Side-chain edits in a minibinder against an archaeal photosystem reaction center subunit H

The target is photosystem reaction center subunit H from Archaea, possibly a single domain of it: MIKMLDEISRFSNMQVYTNQGVQLGTVENVVLDVTNSKVDALYISGTNPILVEDSVNLNVPYRWIQAVGDIIILKYFPGKVALKKETEEKVEEE

The starting design is a minibinder of 69 residues: QRRIRLRLALFMPFLSGASRRIREIQEQIAKLVLEILRRAARGDEDLSEAFKRVVELVEELIEEIRREQ

Modelled complex:
């Protein structure tokens, strides 16, 4: 029981980081595409205001995920503060 | 296109409020979703059986919630 609750609690607090080591936010939802058996996106809350204007929640396309372990690491993030590349259309599509 | 939005916080209800059966189903879903996330991040494209199982568990969860209302 304690082991199972600890495992689930850890996933409910999964942090997402950019490939530059900057904290982006916490996974709020997982969006699955059951028709195509693919992970579509992660819905991120508690977003870092340095990366995300007004700390709005984000829908991050799963193709941007590099790795999932104790934390989640992105391949890149096109934030307004230009940590990688400023690509406004990518942010809006989320 | 059918999409399922799973809220990770919804799979961790307060223990005093959720039945044992509902908690068991939620735990199974959480484990499976994490497995799917890890495999998908590694580029594994053979996820159809895992996705079928998630759908089955979600349907079972919904039915169990209705049964206990």
């Amino acid at each position: 029981m304690i082991k199972m609750l600890d495992e689930i609690s850890r996933f409910s607090n999964m942090q997402v980081y950019t490939n530059q080591g900057v904290q982006l936010g916490t996974v709020e939802n997982v969006v699955l595409d059951v028709t195509n058996s693919k992970v579509d996106a992660l819905y991120i809350s508690g977003t870092n205001p340095i990366l995300v204007e007004d700390s709005v929640n984000l829908n991050v396309p799963y193709r941007w995920i590099q790795a999932v372990g104790d934390i989640i690491i992105l391949k890149y993030f096109p934030g307004k503060v230009a940590l990688k590349k400023e690509t406004e259309e990518k942010v809006e599509e989320e | 296109q059918r999409r399922i939005r799973l809220r990770l916080a919804l799979f961790m209800p307060f223990l005093s409020g959720a039945s044992r059966r509902i908690r068991e189903i939620q735990e199974q879903i959480a484990k499976l979703v994490l497995e799917i996330l890890r495999r998908a991040a590694r580029g594994d494209e053979d996820l159809s059986e895992a996705f079928k199982r998630v759908v089955e568990l979600v349907e079972e969860l919904i039915e169990e919630i209705r049964r206990e209302q």

All structures and binding outcomes described here are computed rather than measured.

The first variant applies M12E+L15F+L47F to the binder. M12 rests against target I8, L15 has no lasting target contact, and L47 grazes target S37. For binding to the target, the combination is predicted to be detrimental. E12 loses I8, and neither phenylalanine adds a contact. Trading a hydrophobic contact for a charge is a plausible cause, although the edits are not separated.

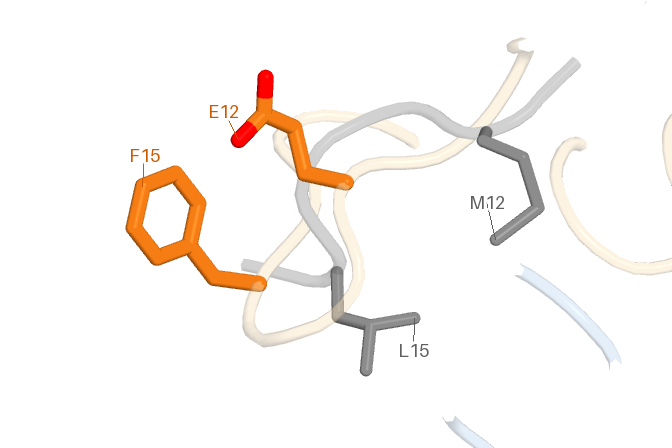
M12E and L15F, with the old binder laid onto the new pose, old side chains gray and new ones orange; target residues, blue elsewhere, are too distant to be drawn. These views use one predicted model apiece and draw its polar contacts as dashes; the description keeps to bonds found in a majority of the models.

L6I alters a strand residue whose backbone hydrogen-bonds to that of target V30. Given this edit, modelled binding stays about level. I6 keeps the bond, which needs no particular side chain, and also touches target L32. The starting design remains the running best.

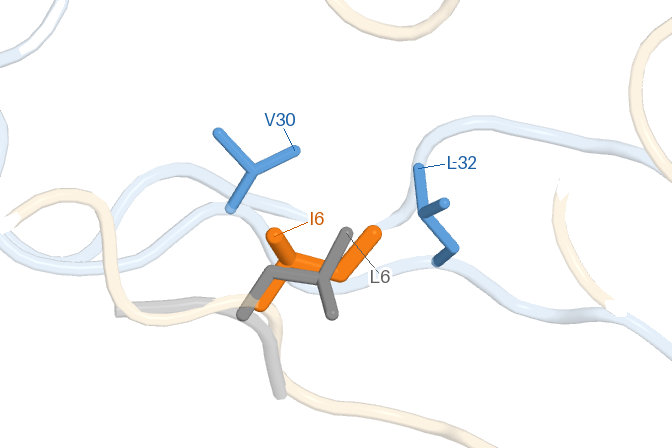
L6I beside target V30 and L32.

I36M+A41M+F51L involves both helices. I36 lightly touches target V39, A41 meets target A67, and F51 lies against target L32, D33, V34, S37 and K38. Under these edits, predicted affinity goes down sharply. On the target, M36 reaches L32 and M41 spans Q66 to V68, while L51 gives up D33 and K38. Binder L37 also loses target V30, so the methionines may disturb the seating of the first helix, though F51L could contribute.

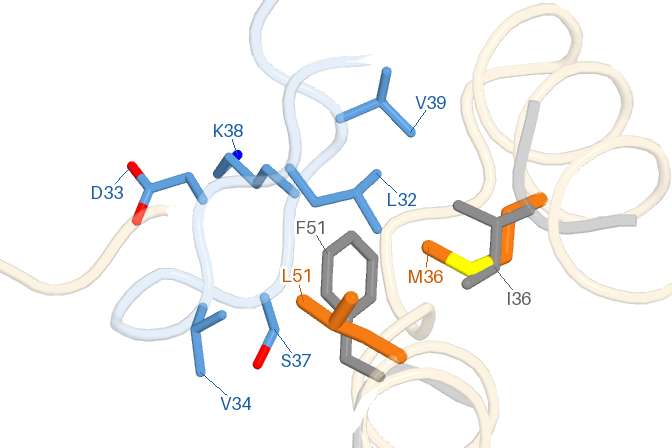
F51L and I36M with target L32 to V34 and S37 to V39.

F51W enlarges the second-helix ring that covers target L32 to V34, S37 and K38. The edit appears strongly detrimental to predicted binding. No reliable bound arrangement emerges, which suggests that this patch cannot accommodate the bulkier indole.

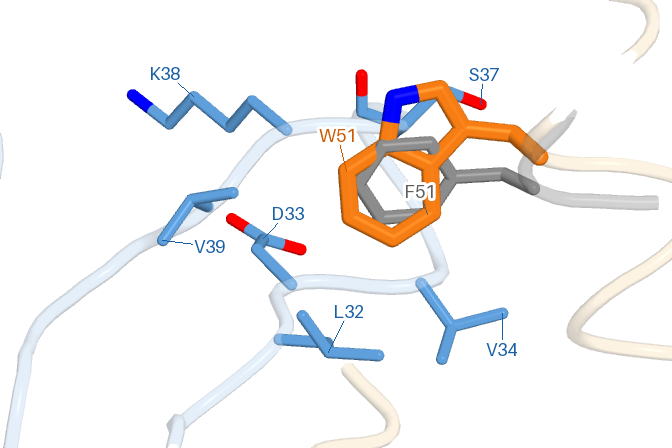
F51W with target L32 to V34 and S37 to V39.

In Q1R+L6A+R7V, the original residues provide a hydrogen bond to target D33, backbone pairing with target V30 and a salt bridge to target E28, respectively. For binding, the set is computed to be detrimental. The binder shifts: R1 has no stable partner, V7 meets target N29, and A6 takes over from binder I4 in pairing with target L32. The strand seems to slip out of register, perhaps for want of the leucine or the salt bridge.

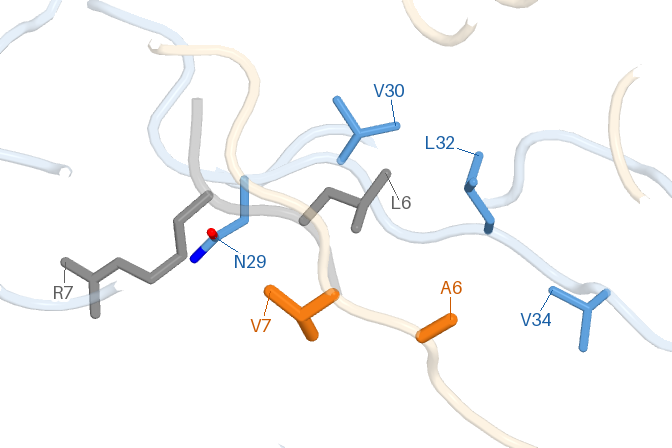
L6A and R7V near target N29, V30, L32 and V34, with the old binder laid onto the new pose.

L34R+L37M+F51I changes F51 along with L34, which touches target F11 and M14, and L37, which sits among target V30, V39, Y62 and V68. Predicted binding stays roughly level. In a shifted pose, R34 keeps only target M14, M37 trades side-chain contact with target V39 and Y62 for M14 and L42, and I51 holds target V34, S37 and K38. Opposing effects may be cancelling.

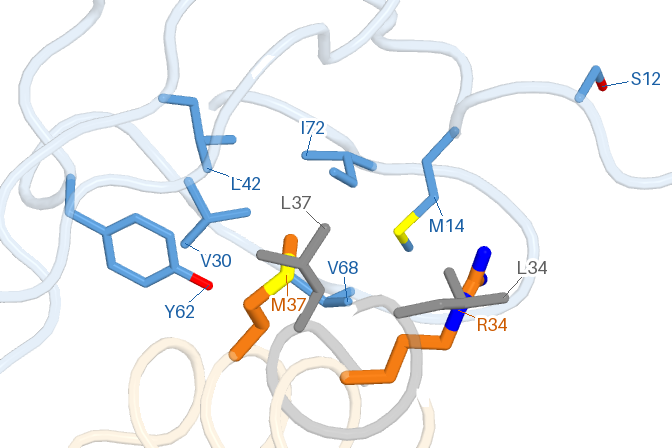
L37M and L34R with target residues including M14, V30, L42, Y62 and V68.

F51I alone removes the ring lying across target L32 to V34, S37 and K38. Under this edit, computed affinity goes up, and the variant becomes the running best. I51 retains target V34, S37 and K38, while binder R2 gains a backbone-to-backbone bond with target T35, I4 reaches target L32, and M12 reaches target S12. The compact, branched side chain probably lets the neighbouring strand settle closer, consistent with the poor result for tryptophan.

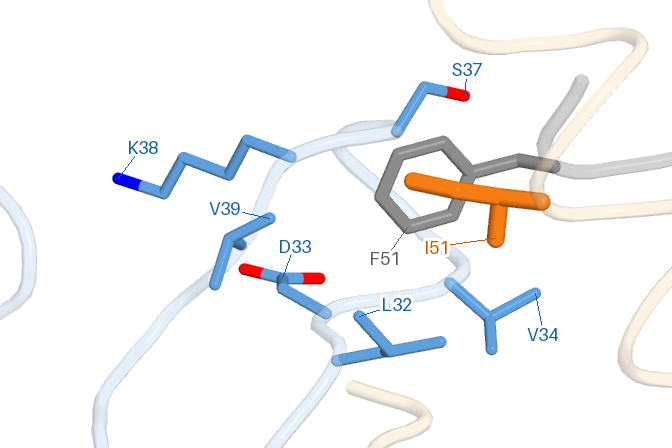
F51I with target L32 to V34 and S37 to V39.

With I51 carried forward, I4L modifies a strand residue that pairs with the backbone of target L32 and leans on L32 and V34. It appears inconsequential for modelled binding. L4 loses both side-chain contacts but keeps the backbone bond, which may matter more here.

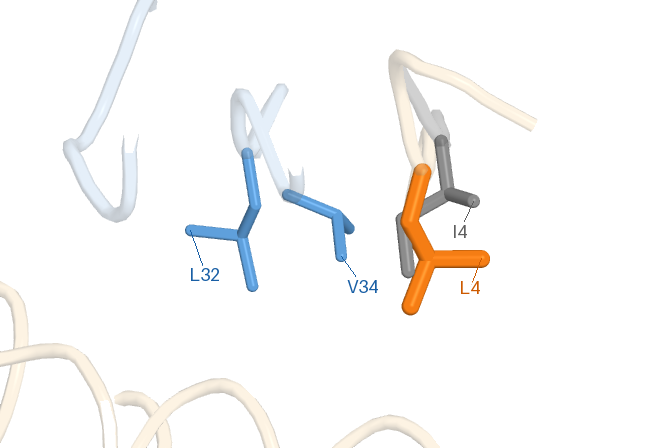
I4L beside target L32 and V34.

L6I is next applied to the running best, in which L6 pairs with target V30 and touches target L32. For binding to the target, it is predicted to be neutral. I6 preserves both interactions, so the isomers seem interchangeable.

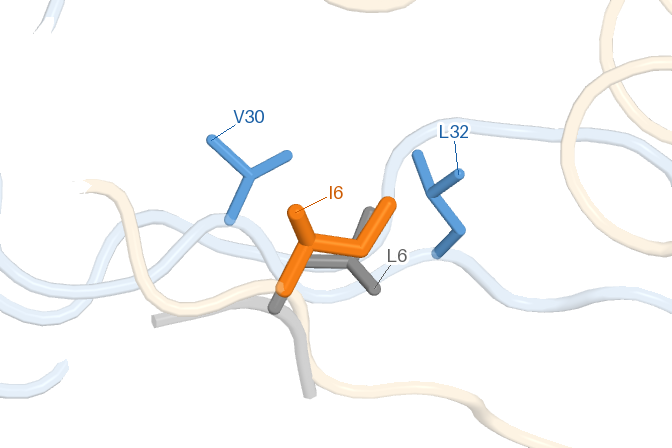
L6I in the I51 background, beside target V30 and L32.

L6I+L8M+A30L combines that edit with changes to loop residue L8, which contacts target F11, V27 and E28, and helix residue A30, which faces target I8 and F11. Expected binding stays about level. Both M8 and L30 lose target F11 and I6 loses target L32, but the backbone bonds to target V30 and E28 survive and may explain the tolerance.

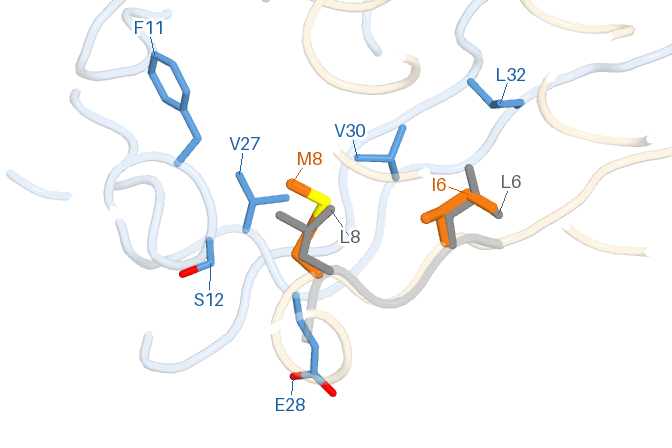
L8M and L6I with target F11, S12, V27, E28, V30 and L32.

L37M replaces the leucine lodged among target V30, V39, Y62 and V68. Under this edit, predicted affinity holds steady. M37 keeps V30, V68 and the backbone hydrogen bond to Y62, and gains target M14 while leaving V39. A flexible hydrophobic chain apparently fills this site about as well.

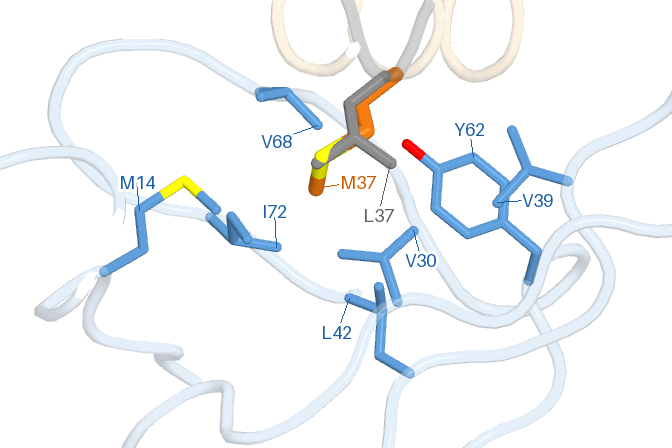
L37M with target residues including M14, V30, V39, Y62 and V68.

R2I+K31E+I51D affects R2, hydrogen-bonded through the backbone to target V34 and T35; K31, which touches target M4; and I51, which meets target V34, S37 and K38. The combination appears severely detrimental to computed binding, and no dependable pose is found. Placing a carboxylate against nonpolar V34 is a likely cause, but all three edits make the binder more negative, and none is tested alone.

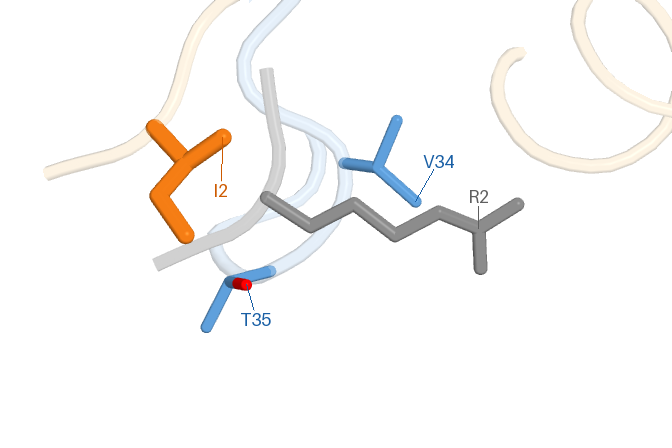
R2I near target V34 and T35, with the variant laid onto the earlier design's pose.

L8W puts a large aromatic group where leucine contacts target F11, V27 and E28. For binding, the edit is modelled as neutral. W8 keeps F11 and the backbone bond to E28, but turns from V27 toward target S12 and M14. This loop position seems to have room for bulk without profiting from it.

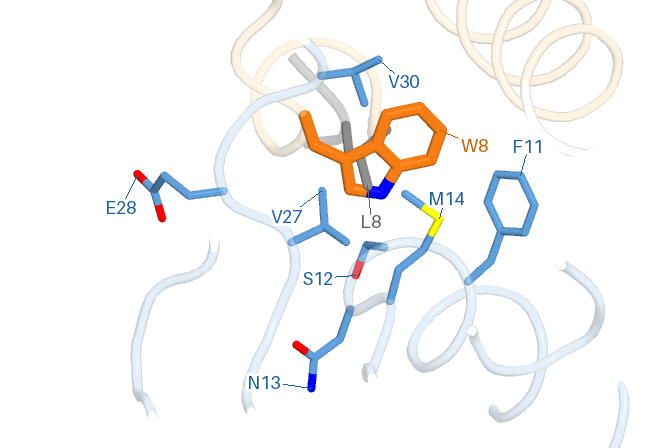
L8W with target F11 to M14, V27, E28 and V30.

R2L+R5L+L34F replaces R2, beside target V34 and T35; R5, against target N29 and V31; and L34, against target F11 and M14. Given these edits, predicted binding drops. F34 adds target V68 and G69, but L2 loses backbone-to-backbone pairing with T35 and L5 loses V31. Binder I4 and V55 also lose side-chain contact with target L32 and V34, respectively. Loosening along the strand may outweigh the ring's added reach.

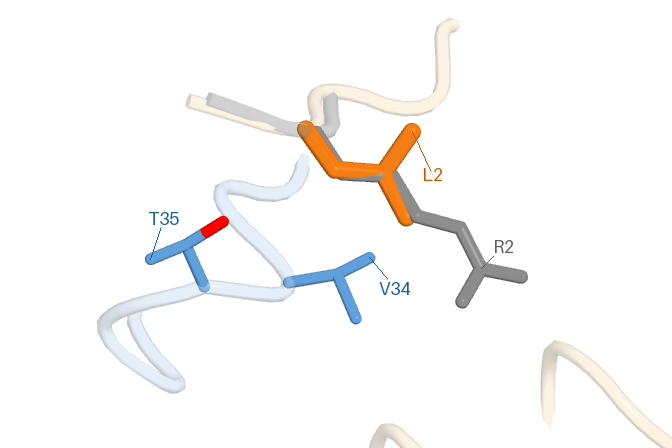
R2L beside target V34 and T35.

R3K changes a strand residue that lies over target V31 and D33 and forms a salt bridge with target D40. Under R3K, modelled affinity holds steady. Lysine maintains all these interactions, suggesting that either positive side chain serves.

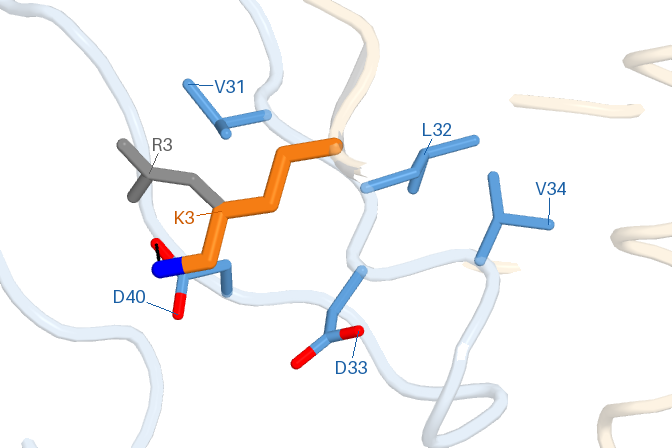
R3K with target V31 to V34 and D40.

Q1S+L6I+L8M alters Q1, which now only brushes target T35 and N36, together with L6, at target V30 and L32, and L8, at target F11, V27 and E28. The set appears beneficial to predicted binding and becomes the running best. S1 settles against T35, M8 adds target S12 to the leucine's contacts, and binder R3 lies more fully against target D40. A small polar terminus may suit this target loop, but Q1S is never tested alone, and A30L could have masked an earlier benefit of L6I+L8M.

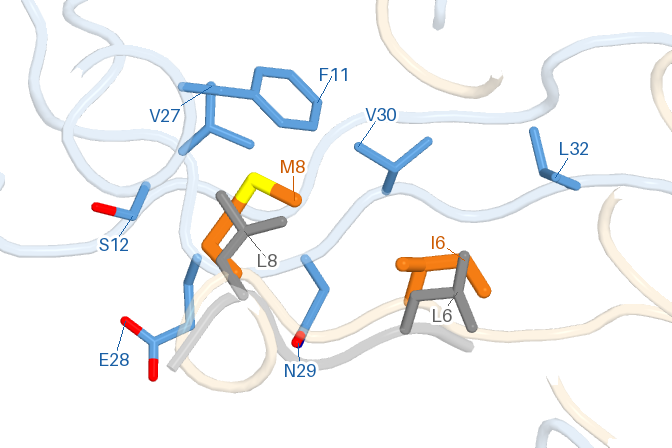
L8M and L6I with target F11, S12, V27 to V30 and L32.

On this new background, A30E introduces a charge where alanine faces target I8 and F11. For binding to the target, it is predicted to be detrimental. E30 merely skims F11, while binder E27 loses target I8 and binder V33 loses target F11. Since leucine is tolerated here in combination, charge against a hydrophobic surface is a likelier explanation than size.

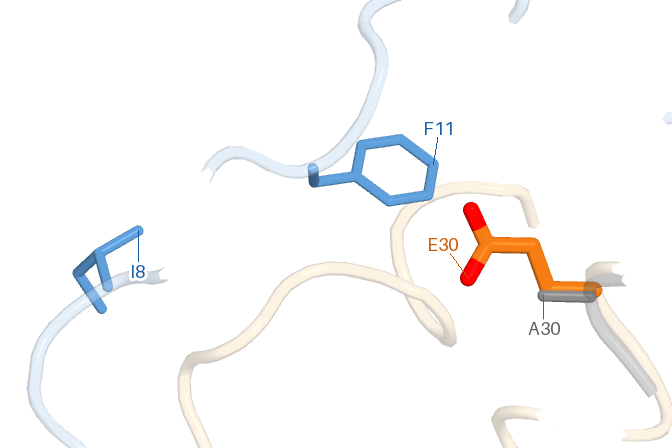
A30E beside target I8 and F11.

F14Y+L34M+R38Y involves F14, which has no persistent target contact, L34, now touching only target F11, and R38, next to target V68. Computed binding stays about level. M34 adds target M14, Y38 makes only glancing contact with target Y62 and V68, and Y14 remains free. Small gains and losses along the helix may balance.

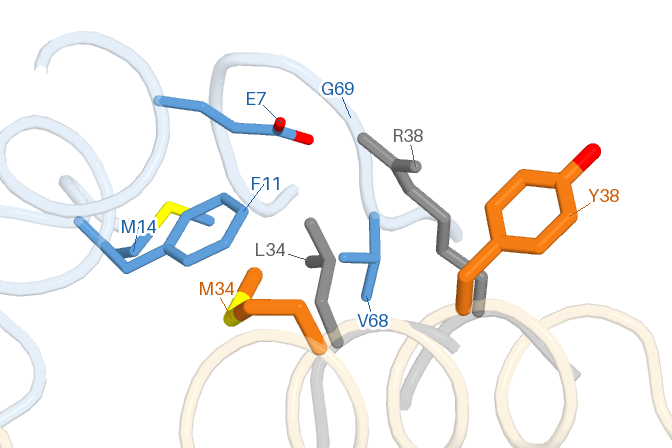
L34M and R38Y with target E7, F11, M14, V68 and G69.

F14Y alone adds a hydroxyl to that loop residue, which lacks a regular target partner. Under this edit, expected affinity holds steady. Y14 likewise forms no lasting contact, which probably explains the indifference.

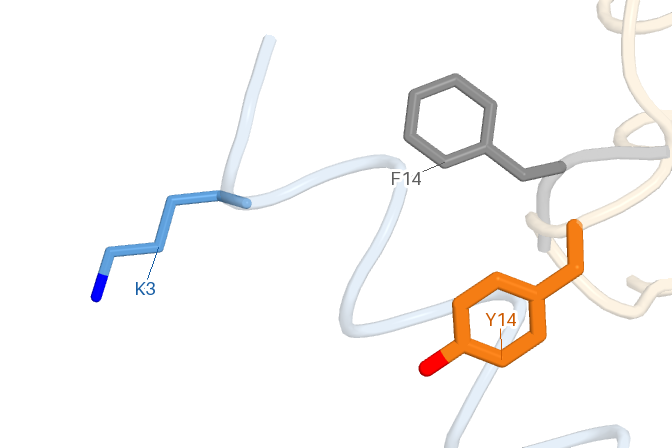
F14Y near target K3.

The best design overall carries Q1S+L6I+L8M+F51I, has a confidently modelled interface, and is predicted to bind better than the start: SRRIRIRMALFMPFLSGASRRIREIQEQIAKLVLEILRRAARGDEDLSEAIKRVVELVEELIEEIRREQ

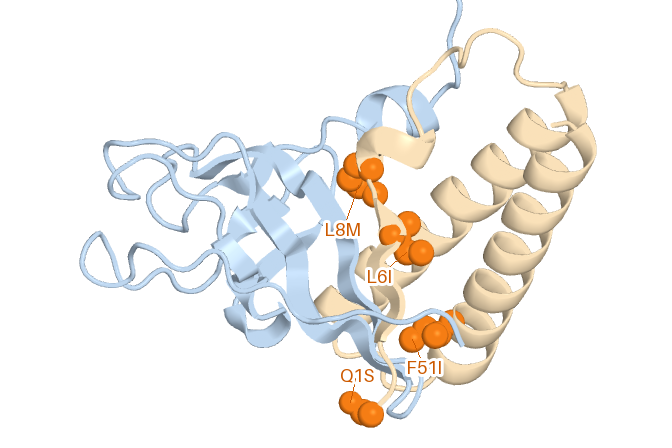
The final complex, with the target pale blue, the binder pale orange and side chains that differ from the start as orange spheres.

The predictions favor a binder whose residues 2, 4, 6 and 8 pair through the backbone with target V34, L32, V30 and E28. Leucine or isoleucine serves at binder positions 4 and 6, and position 8 accepts hydrophobic groups as large as tryptophan; the preferred combination is S1, I6 and M8. A positive residue at position 3 and arginine at 7 meet target D40 and E28. Binder R2, R5 and R7 are best retained, although their removal is only examined alongside other edits.

On the helices, the predictions favor a nonpolar residue at binder position 30 against target I8 and F11, leucine or methionine at 37 near target V30, Y62 and V68, and isoleucine at 51 against target V34, S37 and K38. They disfavor glutamate at 30 and tryptophan at 51. With less certainty, because the evidence comes from combined edits, they also argue against acidic residues at 12, 31 and 51, alanine at 6, and methionines at 36 and 41 together with leucine at 51.